Designing a minibinder against an archaeal aspartyl protease

The target is an aspartyl protease, or possibly one domain of it, from a Candidatus Bathyarchaeota archaeon. Its site combines a strand surface bearing glutamates and nonpolar side chains, a short helix, and a hydrophobic strand near the C-terminus.

Target sequence: MGHIWVNVKLLNPKTGGEIETKALIDTGATYTVVPVEIARKLGLENLGFVDVKTASGSERLWESEVRIRMFDRERSSPILVSEKIDVLLIGVVTLEILRLKVDPTTGIVEELPLLLYTVYIRG

The 65-residue starting binder, our current lead: EIVLDLGNPGNDTDEHLEAAYRVYEEMMRSPEGEAFRRRNPVLFGLLRLFVLRYRRRERERRRAQ

The two are predicted to dock like this:
């Protein structure tokens, strides 16, 4: 089982500031996690907090929105910001937003047709 | 019934963002919402994107006053 590294561009959705960095694709992670140093340098806004459960207990991370560009696709994605990592981790929510299917065994990335996601709310 | 468009953030109206926020708040309060989050992590993640946009618009509105 190999590590899948990709080059990505992160963009601040308000200022247009950008950073290019290497990221690790983690198909076992639901949410993309951004190192705090990168989030701070990019100027991302803290838009809320999420408590996440780890093997050692609960951890409180702040959350934000960032534009992510990889494989010639660019969309907004929710992200979490962590002080405990030094590498950008790409989770499955971001991959689905970009419609990228990753085979974790081979590292092959397939570009699927982009979709319009719809949330239906019933009264 | 509310339809949220993820392909173009410029189409986010205040009405759509407020509706997404209400769904999110109700979902966080209930066991049915917890089951939805477990079964549909990607859809919940998409809903969260609109909640974050709502919070940013609310912050911007307060600064403009």
């Amino acid at each position: 089982m190999g590590h899948i590294w990709v080059n990505v561009k992160l963009l601040n959705p308000k200022t247009g500031g950008e950073i290019e960095t290497k990221a690790l694709i983690d198909t076992g992670a639901t949410y993309t996690v951004v190192p705090v140093e990168i989030a701070r340098k990019l100027g991302l806004e803290n838009l809320g907090f999420v408590d996440v459960k780890t093997a050692s207990g609960s951890e409180r991370l702040w959350e934000s929105e960032v534009r992510i560009r990889m494989f010639d696709r660019e969309r907004s994605s929710p992200i979490l910001v962590s002080e405990k990592i030094d590498v950008l981790l790409i989770g499955v929510v971001t991959l689905e937003i970009l419609r990228l299917k990753v085979d974790p065994t081979t590292g092959i990335v397939e570009e699927l047709p982009l979709l319009l996601y719809t949330v239906y709310i019933r009264g | 019934e509310i339809v949220l468009d993820l392909g173009n953030p410029g189409n986010d109206t205040d009405e759509h963002l407020e509706a997404a926020y209400r769904v999110y708040e109700e979902m966080m309060r209930s066991p049915e919402g917890e089951a939805f989050r477990r079964r549909n992590p990607v859809l919940f993640g998409l809903l969260r994107l609109f909640v974050l946009r709502y919070r940013r618009r609310e912050r911007e509105r307060r600064r403009a006053q």

All structures and binding outcomes here are computed predictions, not measurements.

Binder Val42 rests against target Glu96, and Leu46 against target Ile97 and Tyr117, while Arg53 and Arg59 form salt bridges with target Glu65 and Glu45. Where does a variant with p.Val42Gln, p.Leu46Met, p.Arg53Trp and p.Arg59Asp stand relative to the current lead? Far behind in predicted binding, with no reliable placement on the target. Removing positive charges that face glutamates may contribute.

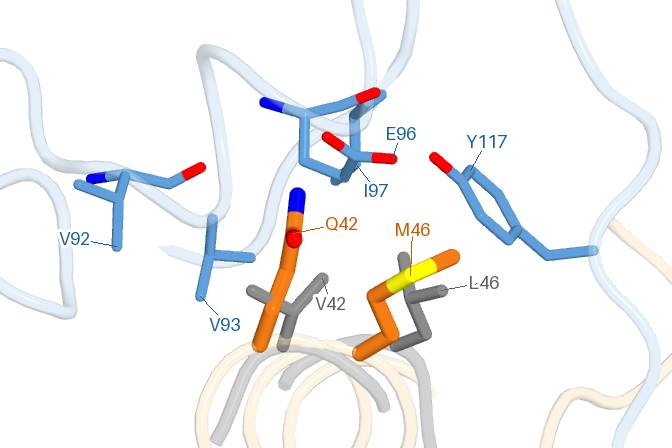
Edits p.Leu46Met and p.Val42Gln are overlaid on the earlier pose near target Glu96, Ile97 and Tyr117, with old side chains gray, new ones orange and target residues blue. Each close-up shows one of several predicted models, with close polar atoms joined by dashes; the text counts only contacts that most of the models share.

Binder Met27 has no steady partner, whereas Arg48, Arg59 and Glu60 pair with target Glu63, Glu45 and Lys14. What do p.Met27Phe, p.Arg48Tyr, p.Arg59Ala and p.Glu60Ala do to binding? It is predicted to become much weaker. The pose is too uncertain for contacts to explain why.

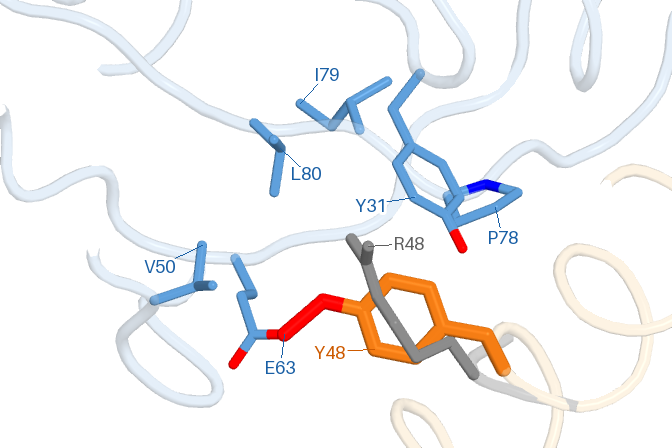
Edit p.Arg48Tyr is shown near target Tyr31, Glu63 and Pro78.

Binder Asp5 touches target Leu116, Leu49 and Leu52 share target Pro78, and Arg53 pairs with target Glu65. Before we order p.Asp5Ser, p.Leu49Phe, p.Leu52Pro and p.Arg53Gln, do they hurt? Yes, predicted binding suffers badly, and no dependable pose emerges. Proline may disrupt the binder's third helix, though its effect is not isolated.

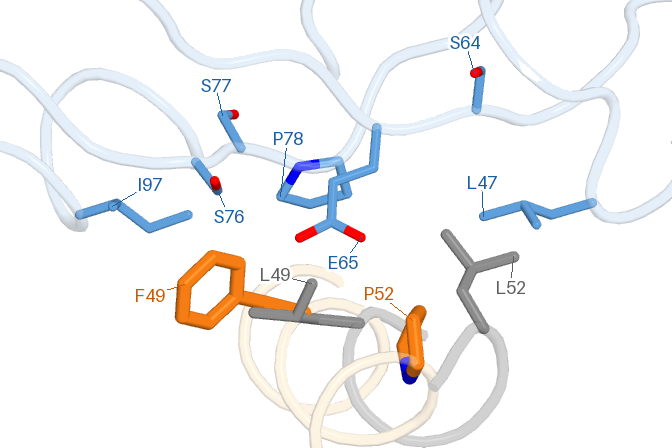
Edits p.Leu49Phe and p.Leu52Pro appear with target Leu47, Glu65 and Pro78.

Binder Arg48 also leans on target Tyr31, Leu49 covers target Glu65 and Ser76 through Pro78, and binder Arg59 and Glu60 hold their salt bridges. With p.Arg48Phe, p.Leu49Ala, p.Arg59Ala and p.Glu60Ala, would the complex be more or less stable? About equally stable in the model, so the lead stays. Phe48 lies against target Tyr31 and Glu63, Ala49 retains target Pro78, and the other new alanines disengage. The lost salt bridges seem dispensable in this combination.

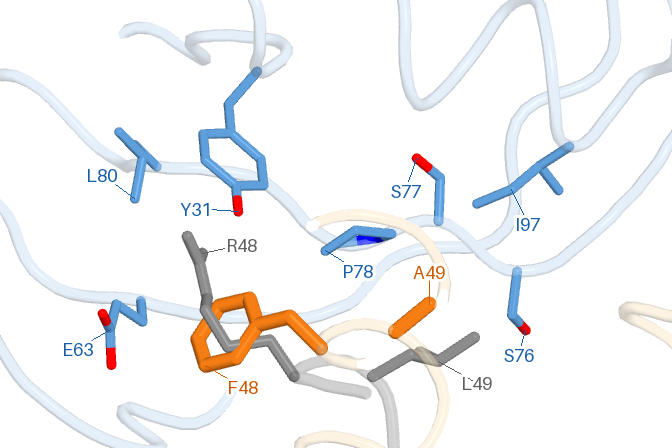
Edits p.Arg48Phe and p.Leu49Ala appear with target Tyr31, Glu63 and Pro78.

In the binder's strand, Leu4 and Asp5 meet target Val119 and Leu116; in its third helix, Arg53 and Glu60 pair with target Glu65 and Lys14. Where do p.Leu4Ile, p.Asp5Leu, p.Arg53Lys and p.Glu60Lys leave predicted binding? Far behind the current lead, without a trustworthy pose. Repulsion between Lys60 and target Lys14 is one possible cause.

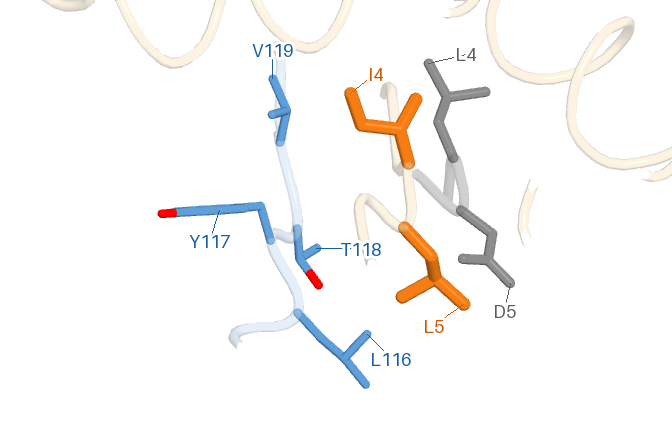
Edits p.Leu4Ile and p.Asp5Leu are drawn beside target Leu116 through Val119.

Binder loop residues Leu6 and Pro9 touch target Tyr117 and graze target Arg67, respectively, while Arg55 and Arg59 bond to target glutamates and backbone. What follows from p.Leu6Phe, p.Pro9Tyr, p.Arg55Val and p.Arg59Lys? Predicted binding weakens, and the placement is uncertain. Valine cannot reproduce the polar bonds of Arg55, which may matter.

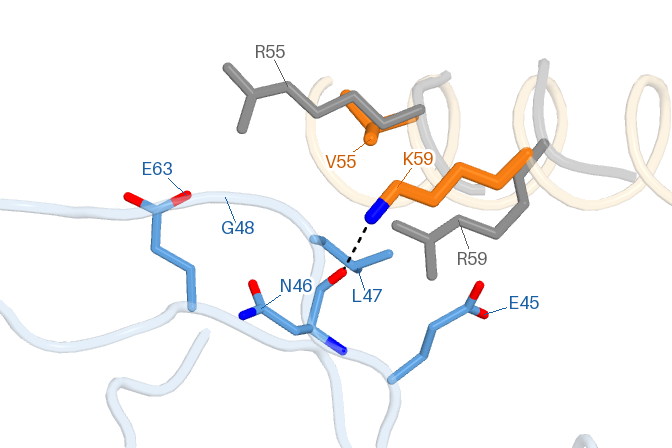
Edits p.Arg59Lys and p.Arg55Val appear with target Glu45, Leu47 and Glu63.

Ile2, in the binder's strand, sits against target Ile121. Does p.Ile2Leu hurt binding? No, it is predicted to be essentially neutral, and is not kept. Leucine meets the same partner, suggesting that either hydrophobic shape fits.

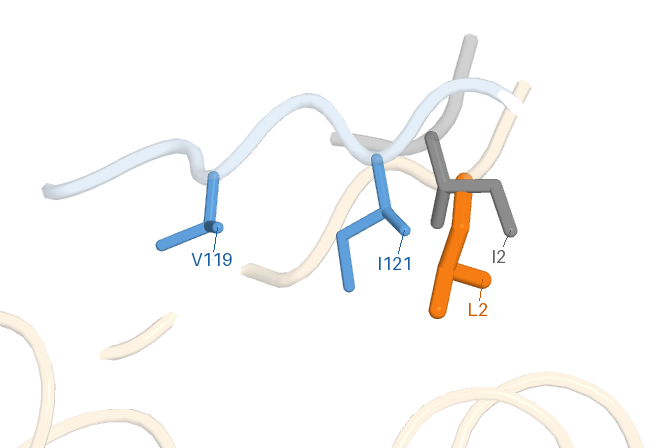
Edit p.Ile2Leu is shown beside target Val119 and Ile121.

Binder Glu60 pairs with target Lys14. Would p.Glu60Thr make the complex more or less stable? Computed stability is about equal, and the lead stays. Threonine only brushes that lysine, while backbone hydrogen bonds appear between the binder's strand and target Val119 and Ile121. This salt bridge again looks optional.

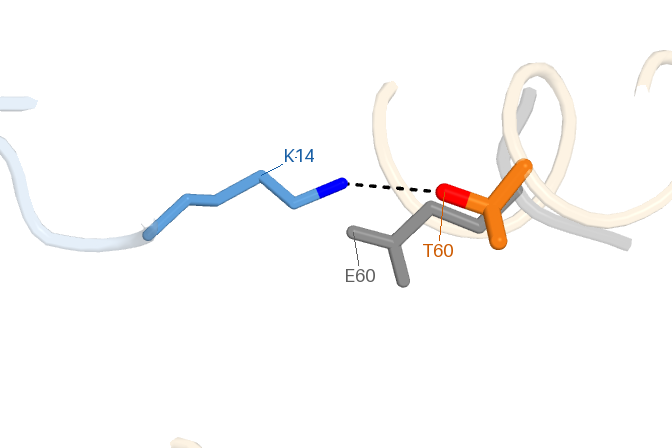
Edit p.Glu60Thr is drawn with target Lys14.

Binder Leu6 rests on target Tyr117. Where does p.Leu6Val stand against the current lead? Level in predicted binding, so it is set aside. Valine keeps that contact and adds target Ile97, so a smaller hydrophobic residue apparently suffices.

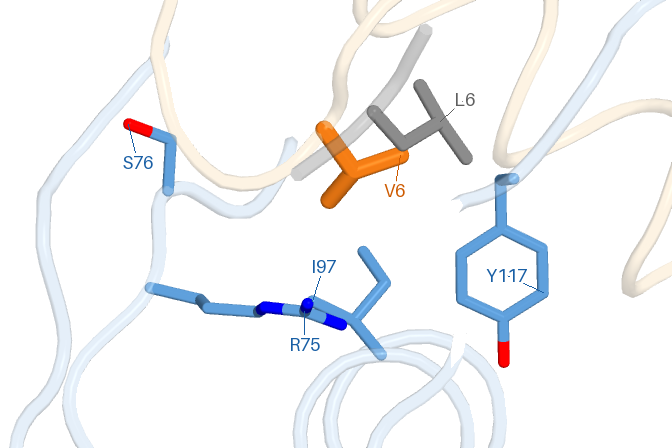
Edit p.Leu6Val appears with target Ile97 and Tyr117.

Binder Pro9 grazes target Arg67, while Arg55, Arg56 and Glu60 pair with target Glu63, Glu65 and Lys14. What consequence do p.Pro9Asp, p.Arg55Met, p.Arg56Lys and p.Glu60Gln have? Predicted binding becomes weaker. Asp9 gains a salt bridge to target Arg67 and Lys56 preserves the arginine's contacts, but Met55 and Gln60 scarcely reach the target. Losing the bonds from Arg55 to target Glu63 and the Leu47 backbone is a plausible cost, though not an isolated one.

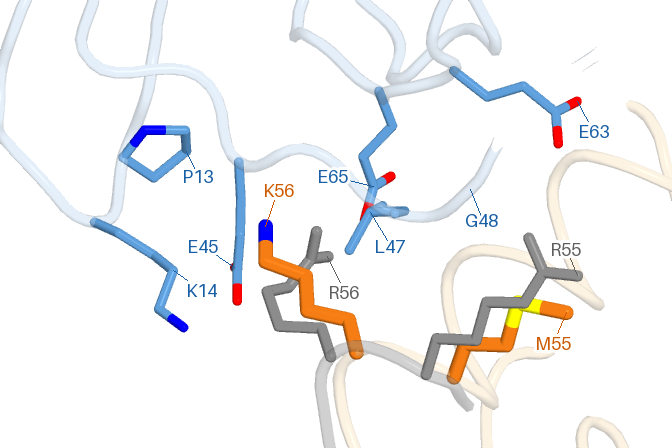
Edits p.Arg56Lys and p.Arg55Met appear with target Leu47, Glu63 and Glu65.

At the binder's tip, Glu1 lies against target Tyr120. Before p.Glu1Phe goes on the order sheet, does it hurt? No, predicted binding is essentially unchanged, and glutamate stays. Phenylalanine contacts target Arg122 instead, and backbone hydrogen bonds appear with target Tyr117, Val119 and Ile121, without evident benefit.

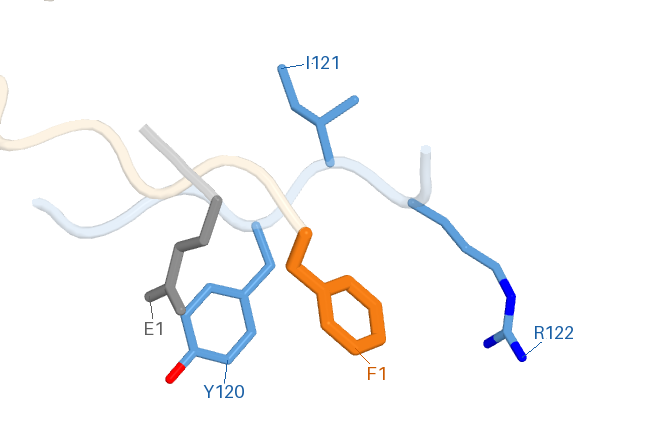
Edit p.Glu1Phe is shown near target Tyr120, Ile121 and Arg122.

Pro9, in the loop after the binder's strand, skims target Arg67. With p.Pro9Asn, would the complex be more or less stable? Far more stable in the prediction, and this variant becomes the current lead. Asn9 nestles against target Arg75 and Ser76 and hydrogen bonds to the latter's backbone. The same strand hydrogen bonds appear, while binder Glu1, Leu4 and Leu6 lose some packing. Since those bonds brought no gain before, the likelier cause is the new amide, which can donate a hydrogen bond where proline cannot.

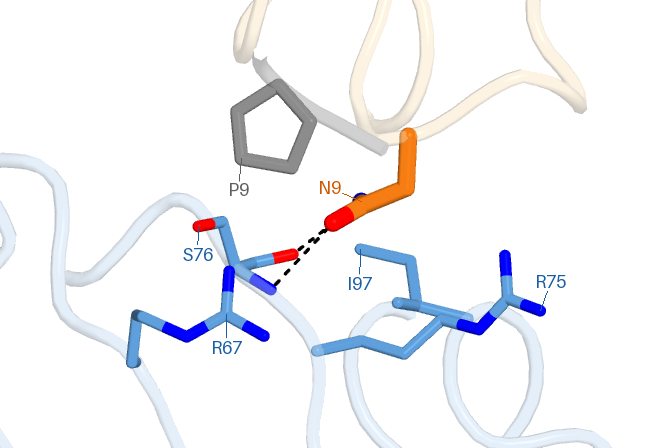
Edit p.Pro9Asn is shown near target Arg67, Arg75 and Ser76, with the old binder overlaid on the new pose.

Leu43, in the binder's third helix, contacts target Tyr117. Where does p.Leu43Glu stand relative to the current lead? Behind it in predicted binding. Glutamate finds no lasting partner, and binder Asn9 loses its hold on target Arg75 and Ser76, although some packing returns near the binder's tip. A charged side chain probably covers the tyrosine ring less well than leucine does.

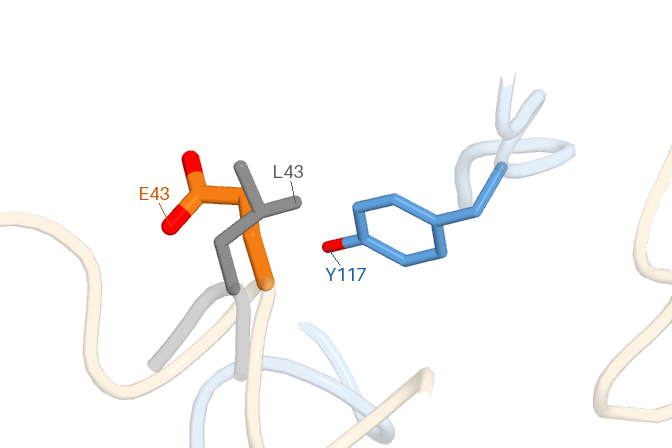
Edit p.Leu43Glu is drawn with target Tyr117.

Binder Gly7 brushes target Arg75, Leu115 and Tyr117, and Arg38, in the binder's second helix, has no steady partner. Binder Leu46 meets target Ile97 and Tyr117, while Leu52 covers target Leu47, Glu63, Ser64 and Pro78. What do p.Gly7Ser, p.Arg38Glu, p.Leu46Met and p.Leu52Val do to binding? It is predicted to become stronger, and all four edits join the current lead. Ser7 settles against target Leu116 and Tyr117, Glu38 stays unengaged, Met46 keeps the same partners, and Val52 trades target Pro78 for Glu65. Binder Arg53 loses its hydrogen bond to target Ser76. Serine may steady the loop while adding contact, but no single edit can take the credit.

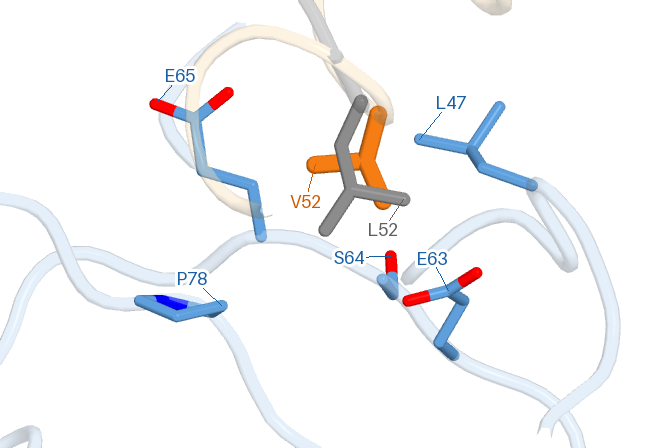
Edit p.Leu52Val appears with target Leu47, Glu63, Ser64, Glu65 and Pro78.

Binder Asn9 bonds to target Ser76, Met27 grazes target Ile121, and Arg55 and Arg63 pair with target Glu63 and Glu45. Before we order p.Asn9Asp, p.Met27Lys, p.Arg55Gln and p.Arg63Tyr, do they hurt? Yes, predicted binding suffers greatly. Asp9 turns to a salt bridge with target Arg67, Lys27 remains marginal, Gln55 merely rests on target Leu47, and Tyr63 disengages. Charged aspartate lacks asparagine's hydrogen bond donor, and its new pairing may not repay the polar bonds lost across these positions.

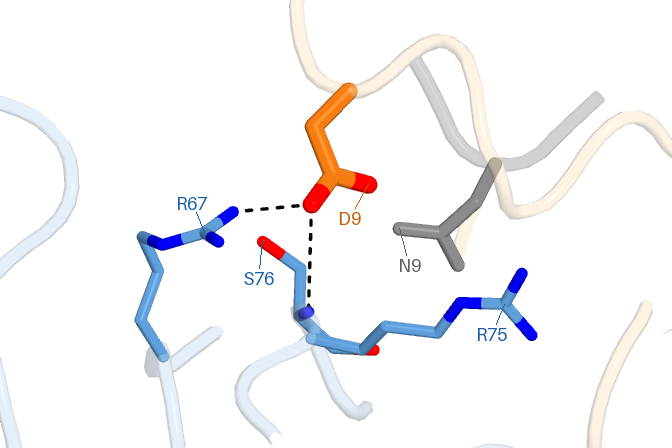
Edit p.Asn9Asp is shown near target Arg67, Arg75 and Ser76, with the old binder overlaid on the new pose.

Gly10, in the binder's loop, makes no consistent target contact. Would p.Gly10Arg leave the complex more or less stable? Less stable in the model, so glycine stays. Binder Arg10 and Arg53 both end up near target Arg67, and Ser7 loses contact with target Tyr117. Repulsion between positive charges is a likely reason, though lost loop flexibility could also matter.

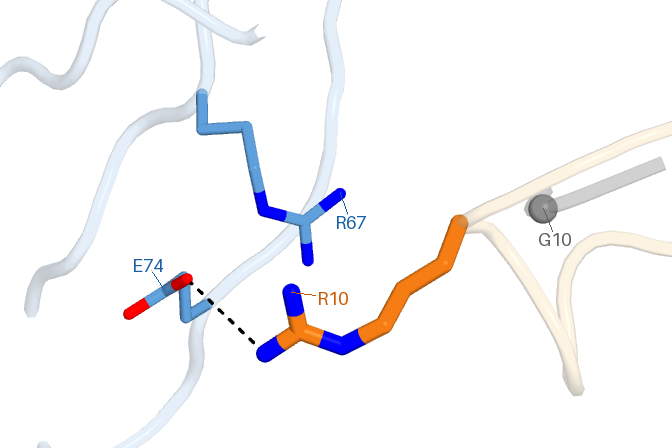
Edit p.Gly10Arg is drawn with target Arg67 and Glu74.

The best design overall carries p.Pro9Asn together with p.Gly7Ser, p.Arg38Glu, p.Leu46Met and p.Leu52Val. It is predicted to bind far better than the start, with a confidently modelled interface.

Final sequence: EIVLDLSNNGNDTDEHLEAAYRVYEEMMRSPEGEAFRERNPVLFGMLRLFVVRYRRRERERRRAQ

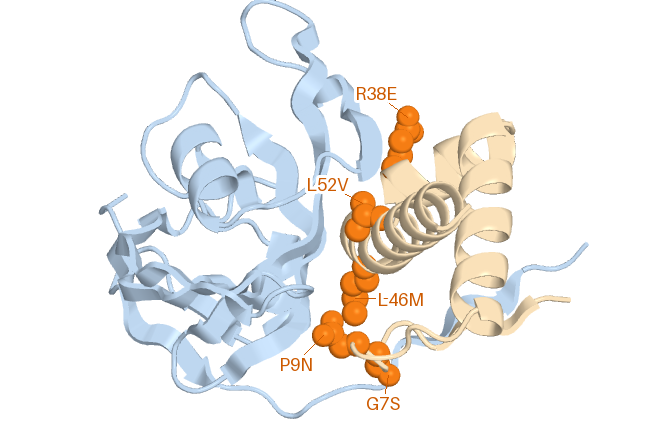
The whole final complex is shown with the target pale blue, the binder pale orange and the side chains that differ from the start as orange spheres.

The predictions favor a binder whose backbone at positions 2, 4 and 6 pairs with target Ile121, Val119 and Tyr117, with aliphatic side chains along that stretch. Their clearest preference is asparagine at binder position 9, bonding to the backbone of target Ser76. In the third helix, they favor hydrophobic residues at 43 and 46 against target Tyr117, an aliphatic residue at 52 against target Leu47, and retaining arginines at 53, 55 and 56 opposite target Glu63 and Glu65. Support for those arginines, and for binder Ser7, Met46 and Val52, comes only from combined edits. The salt bridges at binder positions 48, 59 and 60 appear more negotiable. The predictions disfavor glutamate at 43 and arginine at 10 and, less certainly, aspartate at 9, proline within the helix and lysine facing target Lys14.